Researcher: The target is a helix-turn-helix domain-containing protein from Sporomusaceae: MSTANIKSGIIIGPIHGIQFKYFYVAEVAAMLRVSSQVIYQLIHERKLQAIKVGKAWKISEEAIANYICSLENV

The starting binder is a nanobody, numbered sequentially along its chain: QVQLQESGGGLVQAGGSLRLSCAASGSGFIVVSMDWDRQAPGKQRELVATIQVSGTAKYADSVKGRFTISRDNAKNTVYLQMNSLKPEDTAVYYCNARVLLYTSGLGNYWGQGTQVTVSS

Backbone model:
Amino acid sequence: MSTANIKSGIIIGPIHGIQFKYFYVAEVAAMLRVSSQVIYQLIHERKLQAIKVGKAWKISEEAIANYICSLENV
Amino acid sequence: QVQLQESGGGLVQAGGSLRLSCAASGSGFIVVSMDWDRQAPGKQRELVATIQVSGTAKYADSVKGRFTISRDNAKNTVYLQMNSLKPEDTAVYYCNARVLLYTSGLGNYWGQGTQVTVSS
Repeated sequence: MSTANIKSGIIIGPIHGIQFKYFYVAEVAAMLRVSSQVIYQLIHERKLQAIKVGKAWKISEEAIANYICSLENV
Repeated sequence: QVQLQESGGGLVQAGGSLRLSCAASGSGFIVVSMDWDRQAPGKQRELVATIQVSGTAKYADSVKGRFTISRDNAKNTVYLQMNSLKPEDTAVYYCNARVLLYTSGLGNYWGQGTQVTVSS
């Protein structure tokens, strides 16, 4: 398991006063206790929504929550 | 750590309405879903309504058409609008949040509960 530090991600506020946090692959991997390779595969399979900004994938809190909900429905 | 604060309970006549609120506060977590449960005296706790981060809601059959769950993501708050209340709705109503803790994984947190009493 990666020992990556989890940090508050980039804050992007699409509506007045509302801010969303994004996480990097290593951070999501640490939260879910899987390898980064698993996260990349979930993104590739479209099971985890993410955006690529430059060289980095960024994953929103909503994307993580929706992925977890999908596991509970399968 | 996650803290849940419920409000809005009380005594109401049959046919009346109440609106319950539950605010989640703290840091280091992602809210996956939020629920309202209830427990009447001498009965098992039962799920009343649930709402996912997407806004998708589900209800117990006994409350469909009378209760509406909603959320305000900006305030991390969920509401339960209870209309056409009946004496059998009398119970302690509990808020529950299912969260992903950044460092500890999935967890569930409960509020202290708020009493709803429907007379007559």

Modeller: Every structure here, and every gain or loss in binding, is computed rather than measured.

Researcher: True or false: the binder with L100→Y + Y102→R + S104→G + L106→A would outperform the starting design.

Modeller: False, it is predicted to bind far worse, so the start remains our reference. In the binder's CDR3 loop, L100 rests against target M31, L32 and I68, Y102 against target I6, F23 and M31, and L106 against target I68. The candidate has no reliable pose, so I can only infer that disturbing this hydrophobic cluster is costly.

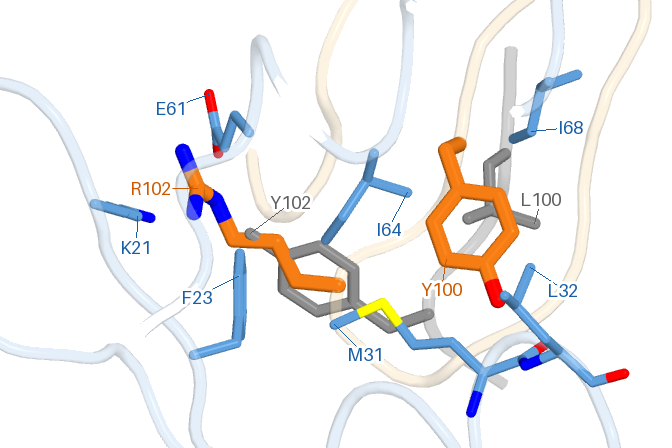
Y102→R and L100→Y are overlaid on the earlier pose near target F23, M31, L32 and I68, with old side chains gray, new ones orange and target residues blue. Dashes in these pictures mark polar contacts in a single prediction; a bond that most other predictions lack is treated as absent in the text.

Researcher: Would you expect V32→I + S33→Y to help the binder engage the target?

Modeller: Yes, the predicted gain is large, and this becomes the reference. In CDR1, isoleucine keeps valine's contact with target I68 and, one carbon larger, also reaches A65. Tyrosine meets target V74, where serine had no lasting partner. Binder I30 adds target M31, and binder Q52 gains a hydrogen bond to the V74 backbone, though binder R98 keeps only its salt bridge to target E72. Fuller packing probably helps, but the two substitutions' shares cannot be separated.

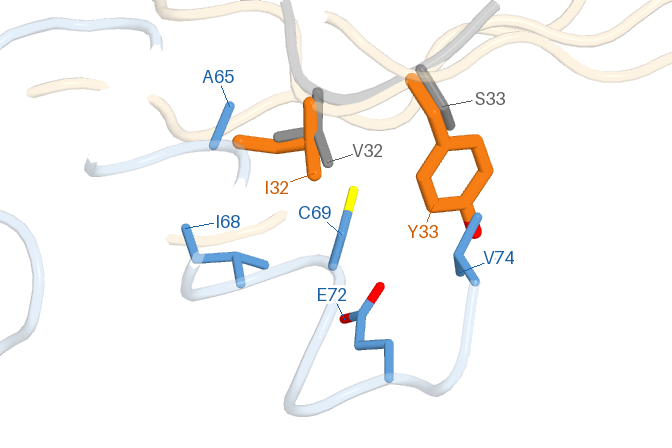
V32→I and S33→Y appear with target A65, I68 and V74.

Researcher: Following Y102→R + L106→F, how does the binder compare with the reference?

Modeller: Its predicted binding is far worse, with no dependable placement. Arginine puts a charge where a ring lay against target I6, F23 and M31, and phenylalanine may crowd target I68. Either could be responsible.

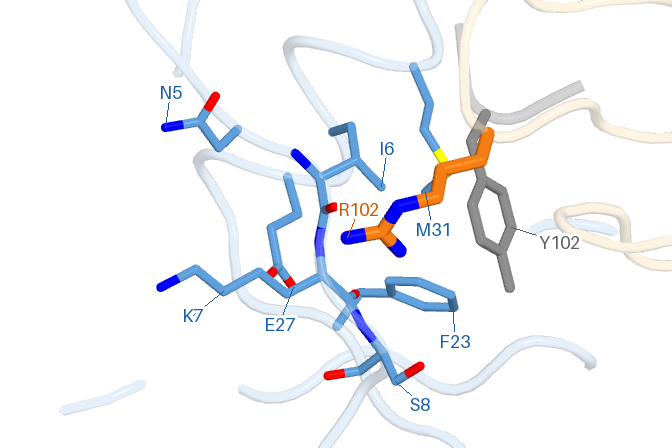
Y102→R is overlaid on the earlier pose near target I6, F23 and M31.

Researcher: True or false: I32→L + Y33→S + V99→I + S104→E would beat the reference.

Modeller: False, it is expected to fall far short. Leucine still meets target A65 and I68, but serine gives up target V74, while binder positions 99 and 104 stay peripheral. Binder I30, Q52 and L100 also lose target M31, C69 and L32, respectively, which suggests a general loosening.

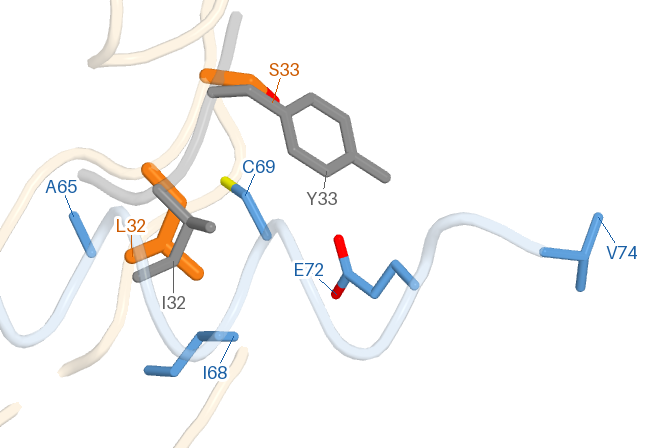
I32→L and Y33→S are shown beside target A65, I68 and V74.

Researcher: Should I30→F + S54→R + L100→V + L106→F help engagement?

Modeller: No, it is predicted to hinder it severely, and the pose is uncertain. In the reference, binder I30 in CDR1 nestles among target F23, M31, E61 and I64. Phenylalanine may be too bulky there, while the shorter valine at 100 may not reach target M31, L32 and I68.

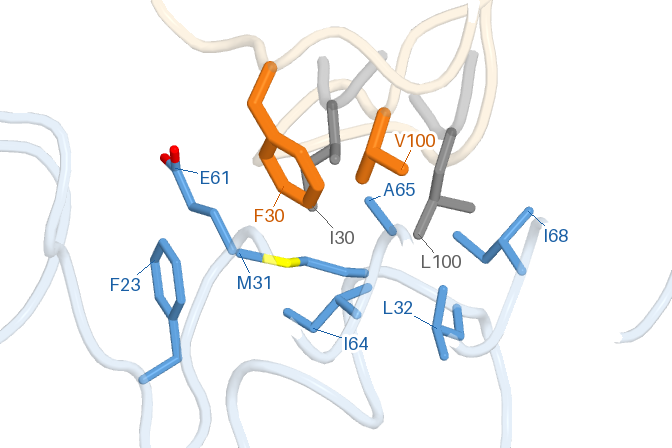
I30→F and L100→V appear with target F23, M31, L32, I64 and I68.

Researcher: How does binding compare after I32→P + S54→T + R98→M + Y102→I?

Modeller: It is computed to be much weaker, without a trustworthy pose. Methionine cannot keep binder R98's salt bridge to target E72, proline may distort CDR1 beside target A65 and I68, and position 102 loses its ring. All are plausible costs.

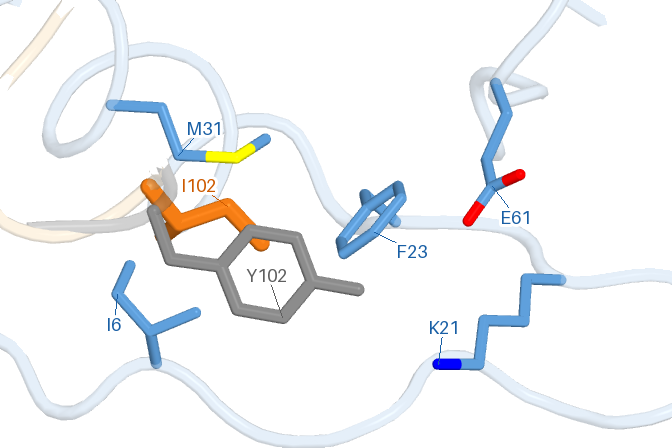
Y102→I is laid onto the earlier pose beside target I6, F23 and M31.

Researcher: True or false: I32→A + Y33→I + Q52→R + Y102→R would bind better than the reference.

Modeller: False, the prediction is far worse. The smaller CDR1 side chains offer less surface to target A65, I68 and V74, and a charge again replaces the ring beside target F23 and M31. With no credible pose, I cannot tell what arginine does at 52 in CDR2.

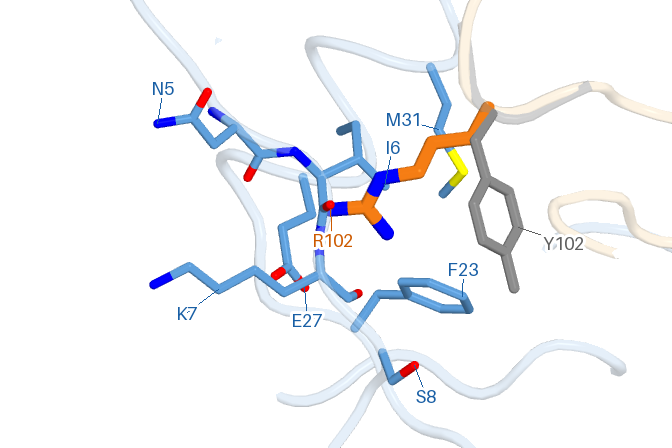
Y102→R is superimposed on the earlier pose with target I6, F23 and M31.

Researcher: Would you expect I30→Y + I32→M to help?

Modeller: No, modelled binding drops sharply, and the candidate cannot be placed reliably. Both isoleucines lie against the target helix that carries E61, I64, A65 and I68. Their compact, branched shape may fit it better than a large ring or a flexible chain.

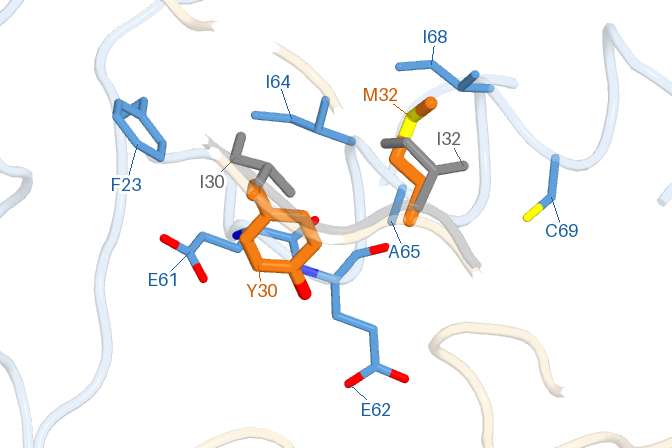
I30→Y and I32→M are overlaid on the earlier pose near target F23, I64, A65 and I68.

Researcher: Following Y33→S + Q52→R + Y102→F + S104→E, where does the binder stand?

Modeller: It is predicted to bind worse than the reference. Phenylalanine preserves the contacts with target I6, F23 and M31, and glutamate only grazes target R33. Neither binder S33 nor R52 holds target V74, although R52 still meets target C69. Losing that grip on the end of the target chain seems the likeliest cost.

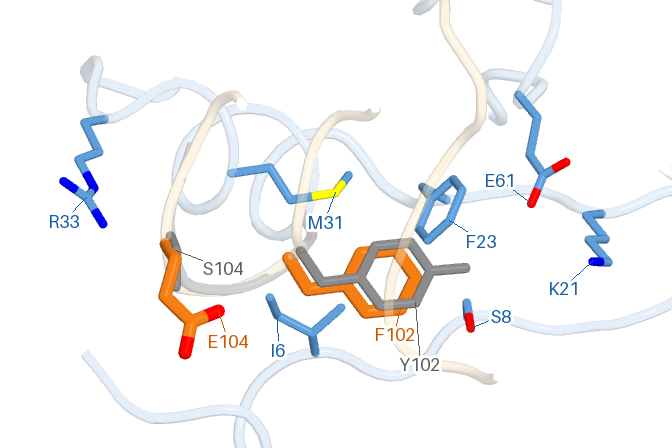
Y102→F and S104→E are shown with target I6, F23, M31 and R33.

Researcher: True or false: Y33→N + V53→L would outperform the reference.

Modeller: False, it is expected to underperform badly. Leucine in CDR2 adds target E61 to valine's contacts with E62 and A65. However, asparagine loses target V74, and binder Q52's hydrogen bond to that residue disappears too, which may outweigh the extra packing.

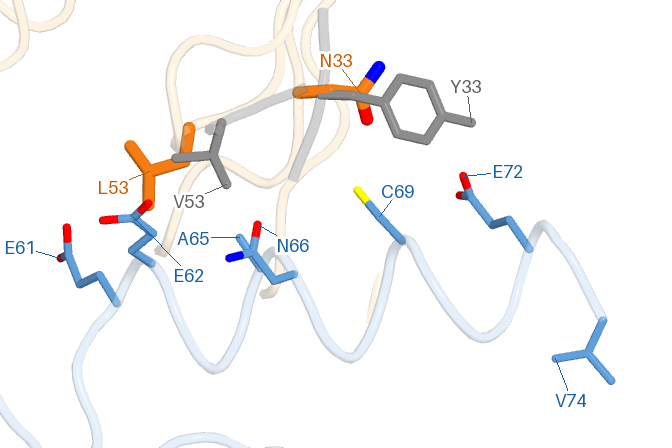
V53→L and Y33→N appear beside target E61, E62, A65 and V74.

Researcher: Would Y33→S + S104→T help the binder engage?

Modeller: No, predicted binding weakens. Threonine, like serine, merely brushes target R33, so position 33 of the binder is the likelier cause. Both its packing against target V74 and binder Q52's hydrogen bond vanish, suggesting that the tyrosine supports its neighbour's contact as well as making its own.

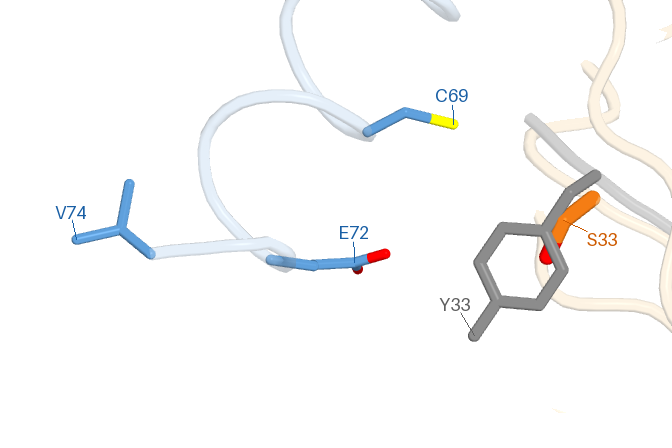
Y33→S is shown with target C69, E72 and V74.

Researcher: With I32→Y + S54→T + Y102→F + S104→Y, how does the candidate compare?

Modeller: Its computed binding is far worse. Binder Y32 adds target C69 and E72, hydrogen bonding to the latter, while F102 keeps the old ring's partners and positions 54 and 104 remain marginal. Binder I30 and V53 trade target M31 and E62 for A65 and N66, and binder L106 leaves target I68. The bulk at 32 may shift the binder, so added contacts need not mean a better fit.

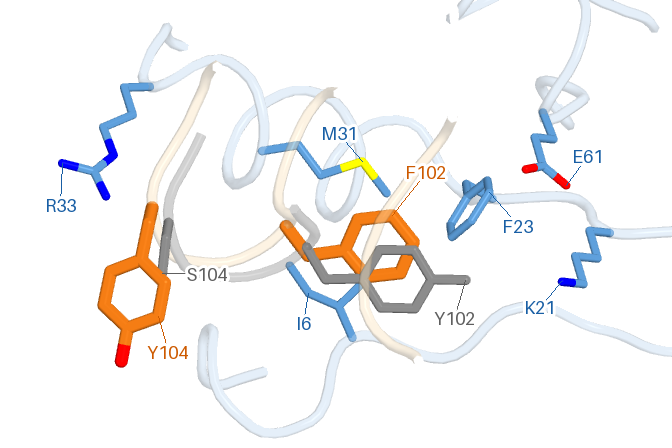
Y102→F and S104→Y appear with target I6, F23, M31 and R33.

Researcher: True or false: I30→W + Y33→K + K58→R + Y102→K would improve on the reference.

Modeller: False, a large loss is predicted, and no convincing pose emerges. Lysines replace two rings that covered nonpolar target residues, including V74 and F23, and tryptophan may overfill the space at binder position 30. Binder K58 hardly reaches the target in the reference.

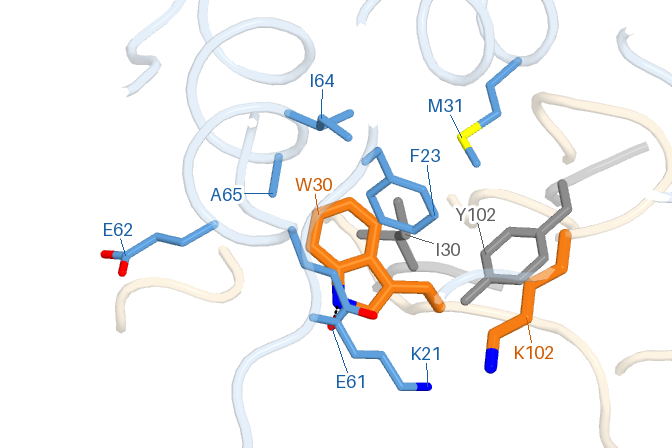
I30→W and Y102→K are shown near target F23, M31, E61 and I64.

Researcher: Do you expect Q52→Y + T103→Y + S104→E + G105→W to help?

Modeller: No, I expect it to hinder binding greatly. In CDR3, Y103 keeps its backbone hydrogen bond to target R33 and adds packing and a hydrogen bond with target I6, while W105 reaches target L32. But binder Y52 retains only target C69, and both it and binder Y33 lose target V74. The CDR3 additions apparently cannot compensate.

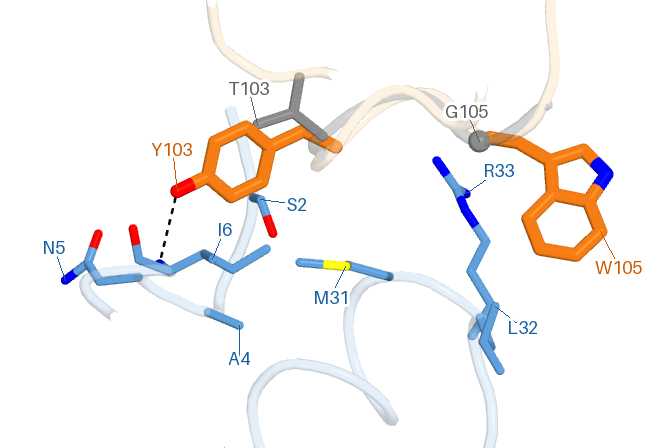
T103→Y and G105→W appear beside target I6, L32 and R33.

Researcher: Following V31→A + Y33→D + V53→Y + S54→T, how does binding compare?

Modeller: It is modelled as worse than the reference. Binder Y53 gains packing and a hydrogen bond with target E61, and binder T54 settles against target E62. Alanine loses a faint touch on target A65, aspartate loses target V74, and binder Q52's hydrogen bond goes again. The V74 losses may outweigh the CDR2 gains.

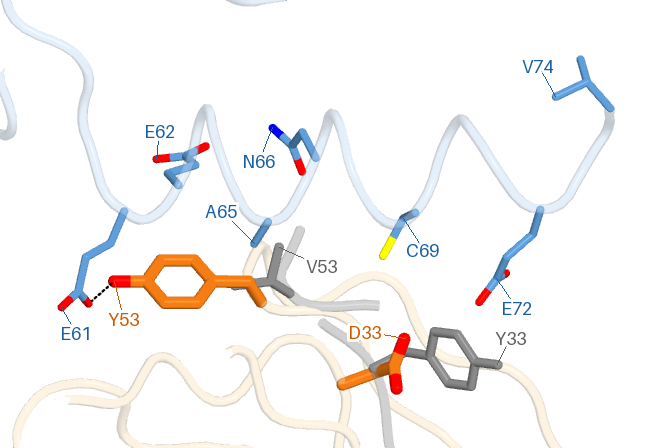
V53→Y and Y33→D are shown with target E61, E62, C69 and V74.

Researcher: True or false: I32→D + S54→L + S104→A + G105→N would outperform the reference.

Modeller: False, its predicted binding is far poorer and its placement unresolved. Three of these positions only skim the target. I suspect the aspartate, since burying a charge against target A65 and I68 would be costly.

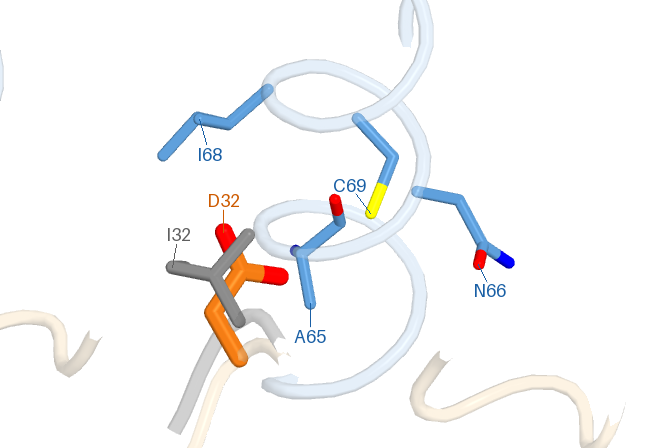
I32→D is laid onto the earlier pose near target A65 and I68.

Researcher: Would you expect I30→R + L106→V to aid engagement?

Modeller: No, the computed loss is large, with no firm pose to inspect. Although target E61 is nearby, arginine would have to fit among nonpolar F23, M31 and I64. Valine may also be too short to keep leucine's contact with target I68.

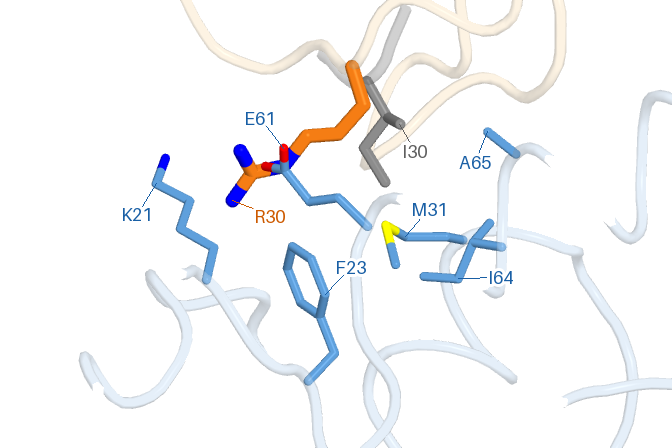
I30→R is overlaid on the earlier pose among target F23, M31, E61 and I64.

Researcher: After Y33→D + Y102→G, how does the binder fare against the reference?

Modeller: It is predicted to bind far worse and cannot be positioned with confidence. Both rings are gone, one from target V74 and one from target I6, F23 and M31, probably weakening two separate patches at once.

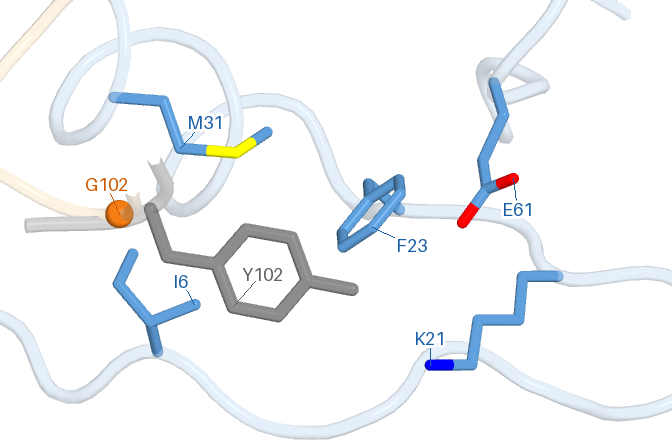
Y102→G is superimposed on the earlier pose beside target I6, F23 and M31.

Researcher: True or false: F29→Y + Q52→R + V53→P + S104→A would outperform the reference.

Modeller: True, it is predicted to bind better and becomes the reference. Binder R52 keeps glutamine's packing with target C69 and V74 and the hydrogen bond to the V74 backbone. Alongside binder S33 it held only C69, so it may depend on Y33, which now meets C69 too. Proline keeps target A65 but drops E62, binder Y102 loses target I6, and positions 29 and 104 make little or no contact. Arginine may suit this acidic side of the target and proline may stiffen CDR2, but the contacts do not clearly explain the gain.

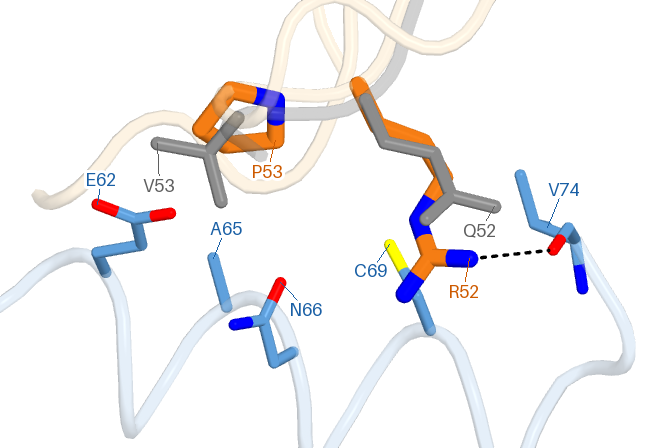
Q52→R and V53→P appear with target E62, A65, C69 and V74.

Researcher: Which design is best overall?

Modeller: The one carrying F29→Y + V32→I + S33→Y + Q52→R + V53→P + S104→A. It is predicted to bind far better than the start, with moderate confidence in its interface: QVQLQESGGGLVQAGGSLRLSCAASGSGYIVIYMDWDRQAPGKQRELVATIRPSGTAKYADSVKGRFTISRDNAKNTVYLQMNSLKPEDTAVYYCNARVLLYTAGLGNYWGQGTQVTVSS

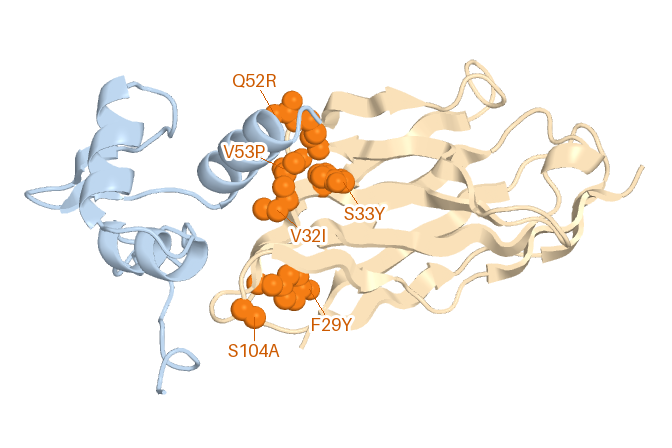
The whole final complex shows the target in pale blue and the binder in pale orange, with side chains that differ from the start as orange spheres.

Researcher: What does this target want from a binder?

Modeller: The predictions favor closely fitted hydrophobic cover for target F23, M31, L32, I64, A65 and I68. On the binder, that means isoleucines at 30 and 32, leucines at 100 and 106, and an aromatic ring at 102, where the final tyrosine also hydrogen bonds to target K21. They also favor holding target C69 and V74 with binder Y33 and either arginine or glutamine at 52. Around this core, a compact residue at binder 53 meets target A65, binder R98 pairs with target E72, and the backbone of binder T103 bonds to target R33.

The predictions argue against charges or large rings at binder 30 and 32, removing the ring at 102, and trading the hold on target V74 for contacts elsewhere. Every candidate that replaces binder Y33 fares worse. Because the substitutions come in groups, each preference for a single position remains an inference.